# Fitting a nanobody to a Salmonella membrane protein

The target is a putative inner membrane protein from Salmonella enterica, possibly just one domain of it.

Target sequence: MLSLTPDALNLSGNDFFKFWVSGNQRDKLRAGVYLLGVEDATENKLWCGYALFKTLTLNELVYVSLKNKTNEELSSRAAELIINKLIEYPCNI

Starting nanobody sequence: DVQLQESGGGLVQAGGSLRLSCAASGSIASILDIGWWRQAPGKEREFVARIYSSGTKQLADSVKGRFTISIDSAENTLALQMNRLKPEDTAVYYCFAVLDGQYWGQGTQVTVSS

Predicted structure:
């Protein structure tokens, strides 16, 4: 029996962060597009930051959040880790 | 849809305690985050405490050691135990949850007299 879970195909936080901080331009681009995709899919529904942050500032907040996590904490899905930081900024404040 | 209803606010003397409750109606199985924000007169709404779906808790520095956040999933309620209250804790306290969108309660007034 294949040992697959619903999350088996998702990018881990470890791999996402490795690509994001890589010296390899292709890996950086892939991580950047992934991050923007998560932000686009969830903005104005789960969190709001457009009025408060430029994209670069928002990405820096996510970067600091992930940089401070242990390898064990980064074993979760990258999207989950990103969303958990973004939802700290609710709409309608 | 989820609706949030706060209760337990009131007037208390400095040094006293209050326990706020937030009842959630509807499905909360997919909660990403649930917690408390507060707004004092003339100020912006500010974060107080939250629980992520993982069970990890976060509290604002101004309330650490005095406030405790907990959730009773069987009763679909969130609680905020507030001890050693100070006049600067005076505010309307809002329950807040993120699921498939954002949900705010109507707020409950907490007033701490000197």
């Amino acid at each position: 029996m294949l040992s697959l879970t619903p999350d088996a195909l998702n990018l881990s936080g470890n791999d996402f962060f490795k690509f994001w901080v890589s010296g390899n331009q292709r890996d950086k681009l892939r991580a950047g597009v992934y991050l923007l995709g998560v932000e686009d899919a969830t903005e104005n529904k789960l969190w709001c930051g457009y009025a408060l942050f430029k994209t670069l500032t928002l990405n820096e907040l996510v970067y600091v959040s992930l940089k401070n996590k242990t390898n064990e904490e980064l074993s979760s899905r990258a999207a989950e880790l990103i969303i958990n930081k973004l939802i700290e900024y609710p709409c309608n404040i | 849809d989820v609706q949030l209803q706060e209760s337990g606010g009131g007037l208390v003397q400095a040094g006293g305690s209050l326990r706020l409750s937030c009842a959630a109606s509807g499905s909360i199985a997919s909660i990403l985050d649930i917690g408390w924000w507060r707004q004092a007169p003339g100020k912006e709404r500010e974060f107080v405490a939250r629980i992520y779906s993982s069970g990890t808790k976060q509290l604002a520095d101004s309330v650490k050691g005095r406030f405790t956040i907990s959730i009773d999933s069987a009763e679909n309620t969130l609680a905020l135990q507030m001890n050693r209250l100070k006049p600067e804790d005076t505010a309307v306290y809002y329950c807040f949850a993120v699921l498939d969108g954002q949900y705010w309660g109507q707020g409950t007034q907490v007033t701490v007299s000197s």

The target's site combines a helix bearing N84, I87 and E88, a loop around L46, and a tail containing P90, C91 and I93. Structures and binding changes here come from computation, and none is an experimental observation. Residues are numbered sequentially along each chain, without an antibody numbering scheme.

In the starting binder, D33 of CDR1 and R50 and Y52 of CDR2 meet the helix. In CDR3, F96 rests on target P90, V98 spans target L46 and I87, and Q102 hydrogen-bonds to the target backbone at L46 and C91. Framework residues W37 and R45 cover the tail.

Every replacement is made in the incumbent, the best binder so far, which is initially the starting nanobody.

## The helix and the loops facing it

Claim: the L32M+D33W+Y52L+L99V variant is a better binder than the incumbent. Agree or disagree?

Prediction: Disagree; it binds far worse. In the incumbent, Y52 hydrogen-bonds to target E88 and D33 lies against target I87, while L32 and L99 only graze the site. The variant has no reliable pose, so contacts cannot show which replacement does the damage.

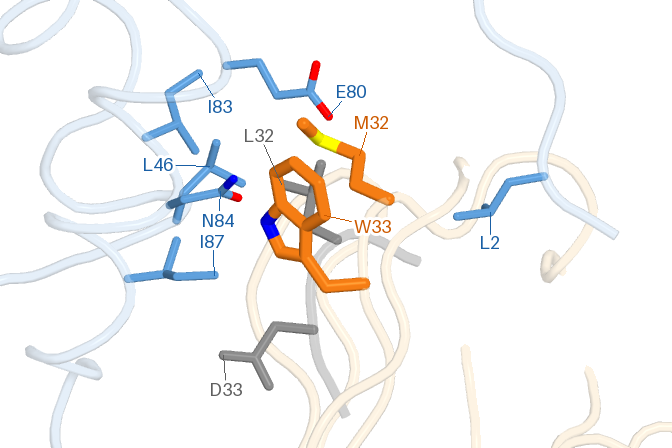
L32M+D33W, with old side chains in gray, new ones in orange, and target L2, L46, E80, I83, N84 and I87 in blue. Throughout, dashed lines are the polar contacts of just the one model drawn; the description keeps to bonds found in a majority of the models.

Does the Y52R variant retain less affinity for the target than the incumbent?

Prediction: No, it holds more. Arginine gives up tyrosine's contact with target I87 but stays against target N84 and hydrogen-bonds to its backbone. The hydrogen bond to target E88 becomes a salt bridge, and this pairing of opposite charges plausibly explains the gain. Y52R is carried forward.

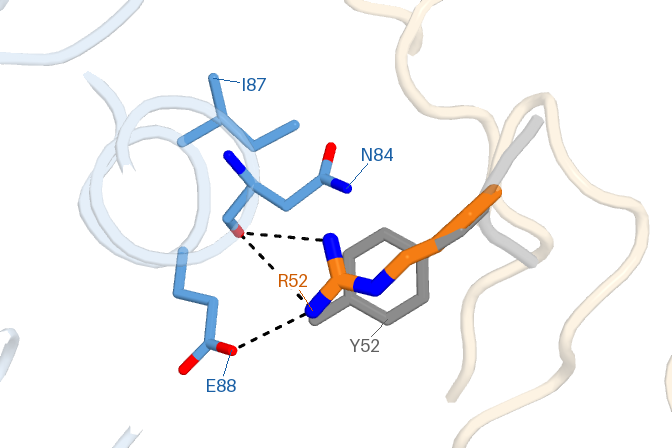
Y52R with target N84, I87 and E88.

Which direction does the affinity for the target move with Q58K?

Prediction: Sharply downward. Binder Q58 only brushes target E88, and with lysine there the complex cannot be placed confidently. One possibility is that a second positive charge is unwelcome where binder R52 already pairs with that glutamate.

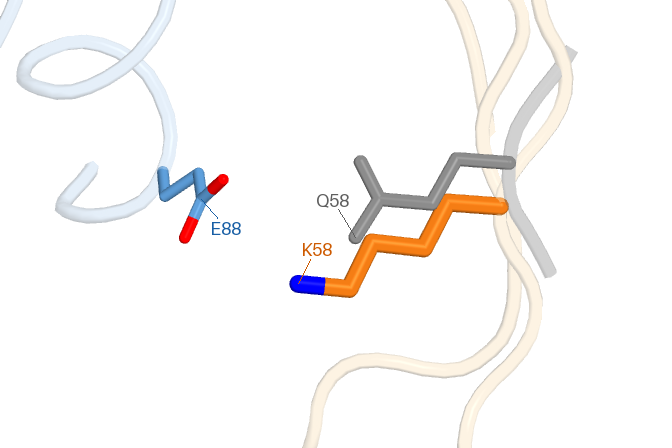
Q58K with target E88.

Claim: the A29T+D33S+S53R+L99G variant binds better than the incumbent. Agree or disagree?

Prediction: Agree, it binds better. Binder positions 29 and 53 have no lasting contact before or after, S33 touches target I87 less than aspartate does, and position 99 still skims target L46. Binder Q102 moves a hydrogen bond from the backbone of target L46 to that of K45, and settles against that lysine. These small changes do not clearly explain the gain or single out a replacement. All four join the incumbent.

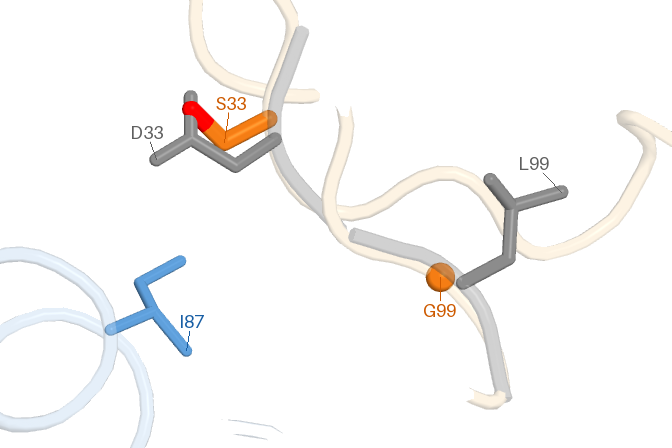
D33S+L99G with target I87.

Does the R52T+G99A+D100I+G101D variant retain less affinity than the incumbent?

Prediction: Yes, it retains far less. No dependable pose emerges. Short, neutral threonine cannot reproduce R52's salt bridge to target E88, although replacing two flexible glycines beside the target loop may also matter.

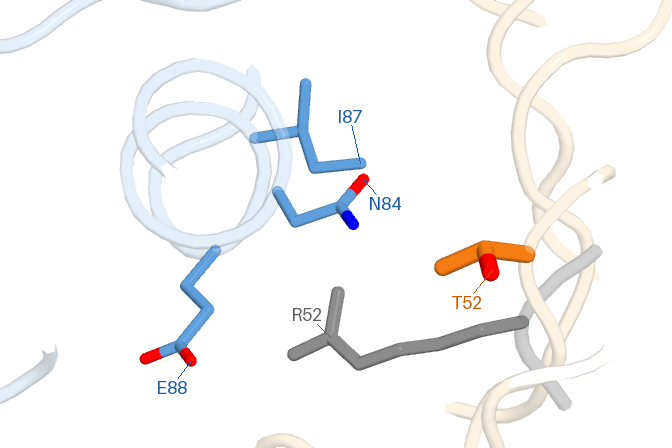
R52T with target N84, I87 and E88.

Which direction does affinity move with L32Y+S33M+R52L+G101A?

Prediction: Steeply downward. The binder shifts, placing Y32 against target L46 and I83 and M33 against target I87, while R53 gains a salt bridge to target E80. A101 stays peripheral. However, L52 loses arginine's bonds to target N84 and E88, and the added contacts apparently fail to compensate.

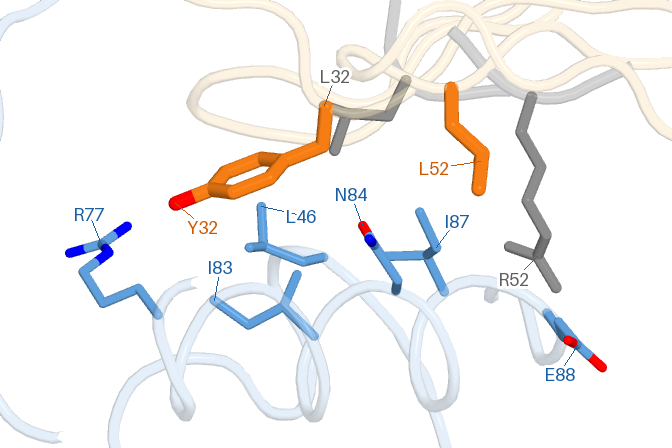
L32Y+R52L with target L46, R77, I83, N84, I87 and E88.

## CDR3 at the loop and tail, CDR2 at the helix

Claim: the S33N+G99F+G101I+Q102W variant is a better binder than the incumbent. Agree or disagree?

Prediction: Disagree; it binds much worse. The incumbent's Q102 hydrogen-bonds to the target backbone at K45 and C91. Glutamine's amide can both donate and accept such bonds, which tryptophan cannot match. Three bulky residues might also crowd CDR3, but without a trustworthy pose both explanations remain guesses.

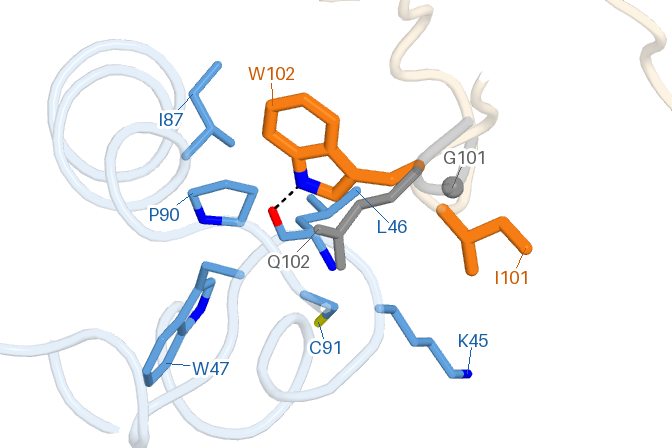
Q102W+G101I with target K45, L46, W47, I87, P90 and C91.

Does the Q58K variant, made from the present incumbent, retain less affinity than its parent?

Prediction: Yes, far less. This time K58 turns glutamine's faint contact with target E88 into a salt bridge, but it also sits near the positive charge of target K85. Repulsion there, or competition with binder R52 for the glutamate, may outweigh the new bridge.

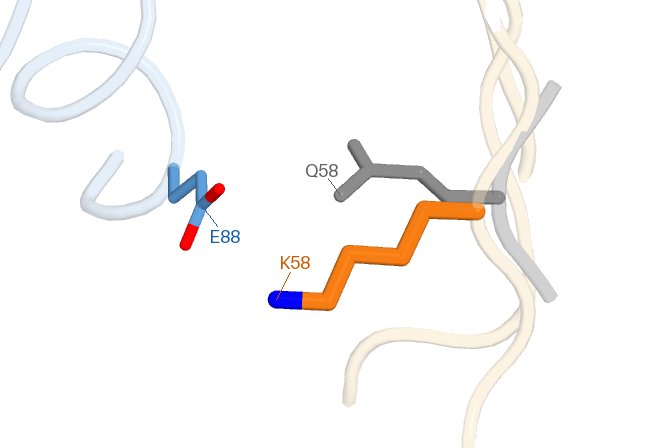
Q58K beside target E88.

Which direction does affinity move with R52F+R53L+V98I+D100S?

Prediction: Far downward. Phenylalanine lacks the charge that R52 offers target E88, and V98I enlarges a side chain already fitted against target L46 and I87. Either could contribute, but the variant's placement is too uncertain to tell.

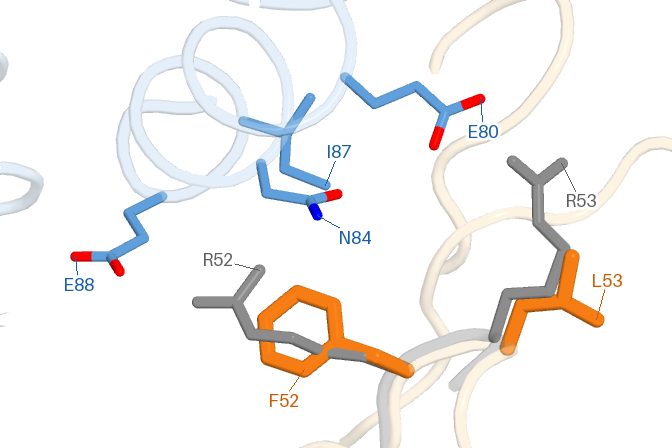
R52F+R53L, overlaid on the earlier design's pose, with target E80, N84, I87 and E88.

Claim: the S33Q+R52L+S54D+G99Y variant binds better than the incumbent. Agree or disagree?

Prediction: Disagree; it binds worse. Binder Q33 gains a hydrogen bond to the backbone of target I87, while D54 and Y99 make only glancing contact. L52 rests on target N84 without arginine's polar bonds, V98 comes off target I87, and Q102 no longer lies against target K45. These losses probably outweigh the new bond.

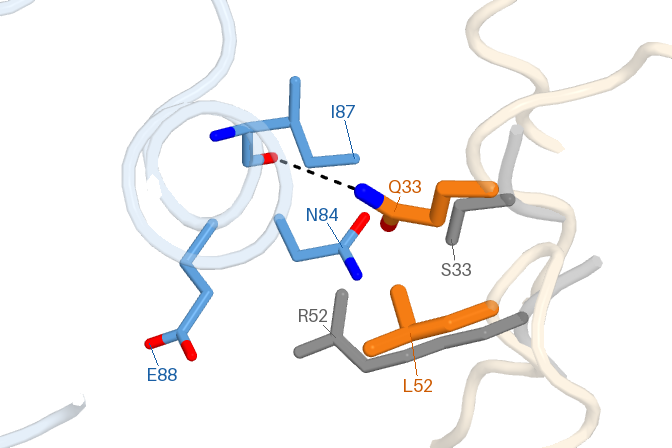
R52L+S33Q with target N84, I87 and E88.

Does the R53N+Q58N+G101D+Q102M variant retain less affinity than the incumbent?

Prediction: Yes, it retains much less. Of the replaced residues, only Q102 engages the target firmly. Methionine is similar in size but lacks the amide that bonds to the target backbone. That makes Q102M a suspect, though it is not tested alone and the pose is unresolved.

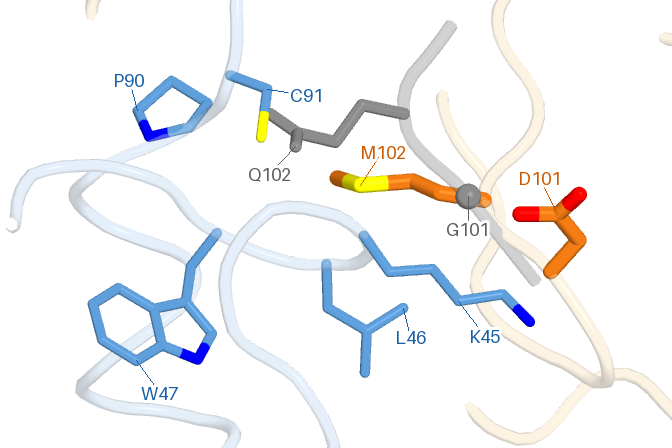
Q102M+G101D with target K45, L46, W47, P90 and C91.

Which direction does affinity move with F96R+D100I+G101S+Q102M?

Prediction: Strongly downward. Besides losing the Q102 amide, the binder puts a charge where F96 meets target P90. Aromatic rings stack well on proline, so arginine is probably a poor substitute, but there is no credible pose to confirm it.

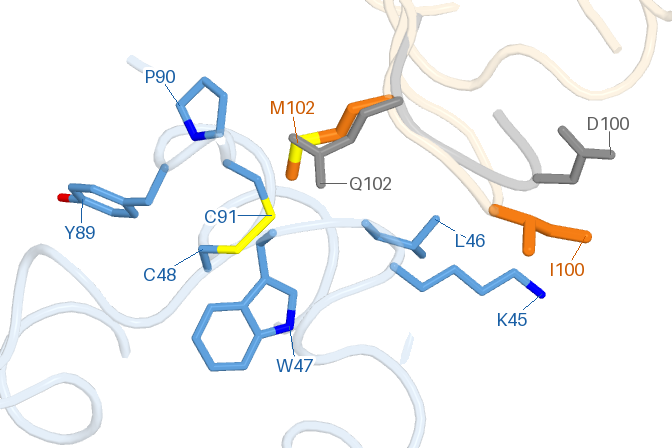
Q102M+D100I, overlaid on the earlier design's pose, with target K45, L46, W47, C48, Y89, P90 and C91.

## Across the helix and the neighboring loop

Claim: the R52Y+F96L+D100Y+G101A variant is a better binder than the incumbent. Agree or disagree?

Prediction: Disagree; it binds far worse. Binder Y52 keeps the hydrogen bond to target N84 but not the bridge to E88, and L96 scarcely reaches target P90. Y100's backbone and A101 engage target K45, and R53 pairs with target E80. These additions seem worth less than the contacts surrendered.

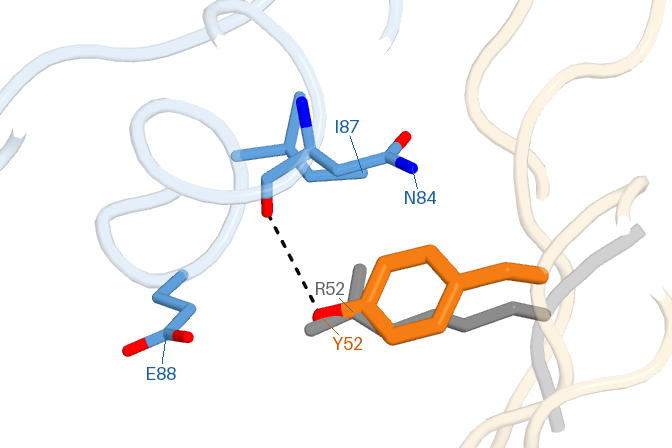
R52Y with target N84, I87 and E88.

Does the L32Y+R52L+T56S+Q58K variant retain less affinity than the incumbent?

Prediction: No, it holds more. Where L32 only skims the surface, Y32 nestles against target L46, E80 and I83. Binder L52 rests on target N84, R53 bridges to target E80, and position 56 remains out of steady contact. K58 takes over the salt bridge to target E88, despite lying near target K85.

Q58K alone loses twice, and L32Y+R52L also appears in a losing variant. A consistent inference is that target E88 favors a single positive partner: R52L vacates that role and Q58K fills it. No variant isolates this pair, and all four replacements are carried forward.

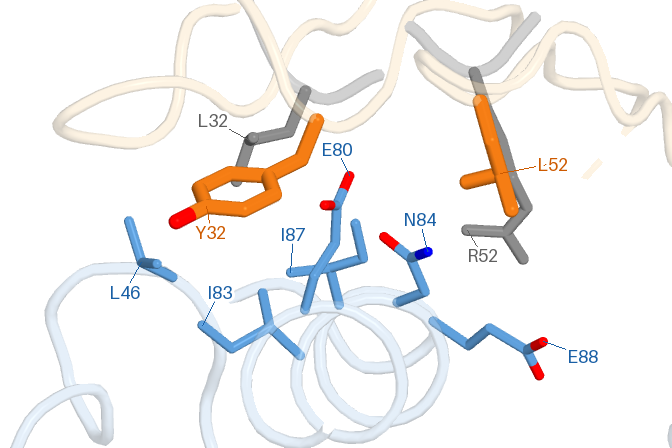
L32Y+R52L with target L46, E80, I83, N84, I87 and E88.

Which direction does affinity move with Y32K+L52F+G99A+Q102R?

Prediction: Sharply downward. The binder loses both the Y32 ring and the Q102 amide, and its position becomes uncertain. The incoming positive charges may be ill suited to hydrophobic target L46 and its positive neighbor K45.

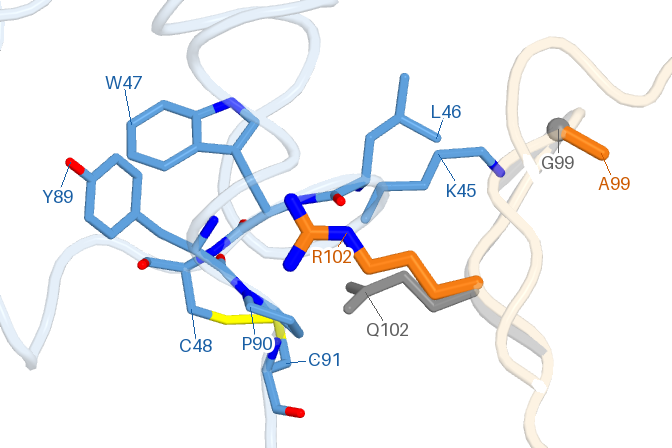
Q102R+G99A, overlaid on the earlier design's pose, with target K45, L46, W47, C48, Y89, P90 and C91.

Claim: the K57I+G99Y+D100T+G101A variant binds better than the incumbent. Agree or disagree?

Prediction: Disagree; it binds worse. Binder position 57 still has no stable contact, positions 99 to 101 still graze the target loop, and Q102 rearranges its hydrogen bonds there. The contacts do not explain the decline, though the glycines may help CDR3 take its shape.

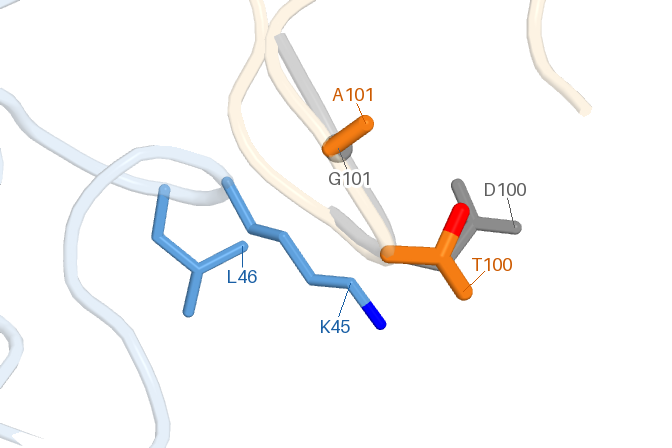
D100T+G101A with target K45 and L46.

## The whole interface

The best design comes from the L32Y+R52L+T56S+Q58K variant. Relative to the start it carries A29T+L32Y+D33S+Y52L+S53R+T56S+Q58K+L99G. It is predicted to bind far better than the starting nanobody, with a confidently modelled interface.

Final sequence: DVQLQESGGGLVQAGGSLRLSCAASGSITSIYSIGWWRQAPGKEREFVARILRSGSKKLADSVKGRFTISIDSAENTLALQMNRLKPEDTAVYYCFAVGDGQYWGQGTQVTVSS

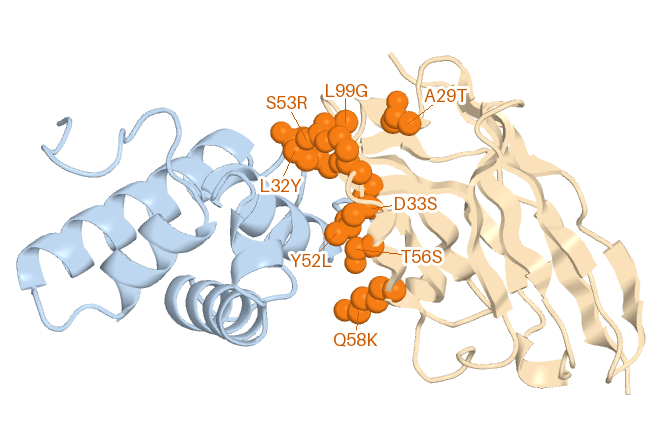
The final complex, with the target in pale blue, the binder in pale orange, and side chains that differ from the start as orange spheres.

Along the helix, the predictions favor one positive partner for target E88: either binder R52 or, as in the best design, K58 with leucine at 52. That design also sets aromatic Y32 against target L46, E80 and I83 and pairs R53 with target E80, though neither feature guarantees a gain.

At the loop and tail, they favor keeping binder Q102 for hydrogen bonds to the target backbone, compact hydrophobic V98 against target L46 and I87, and aromatic F96 on target P90. Framework W37 and W104 cover target P90 and I93, with binder R45 also against the latter.

The predictions argue against positive charges at both 52 and 58, or removing the partner of target E88 without supplying another. Variants replacing binder F96, G99, D100, G101 or Q102 also consistently fare worse, although each includes other changes, so the cost of any single replacement is uncertain.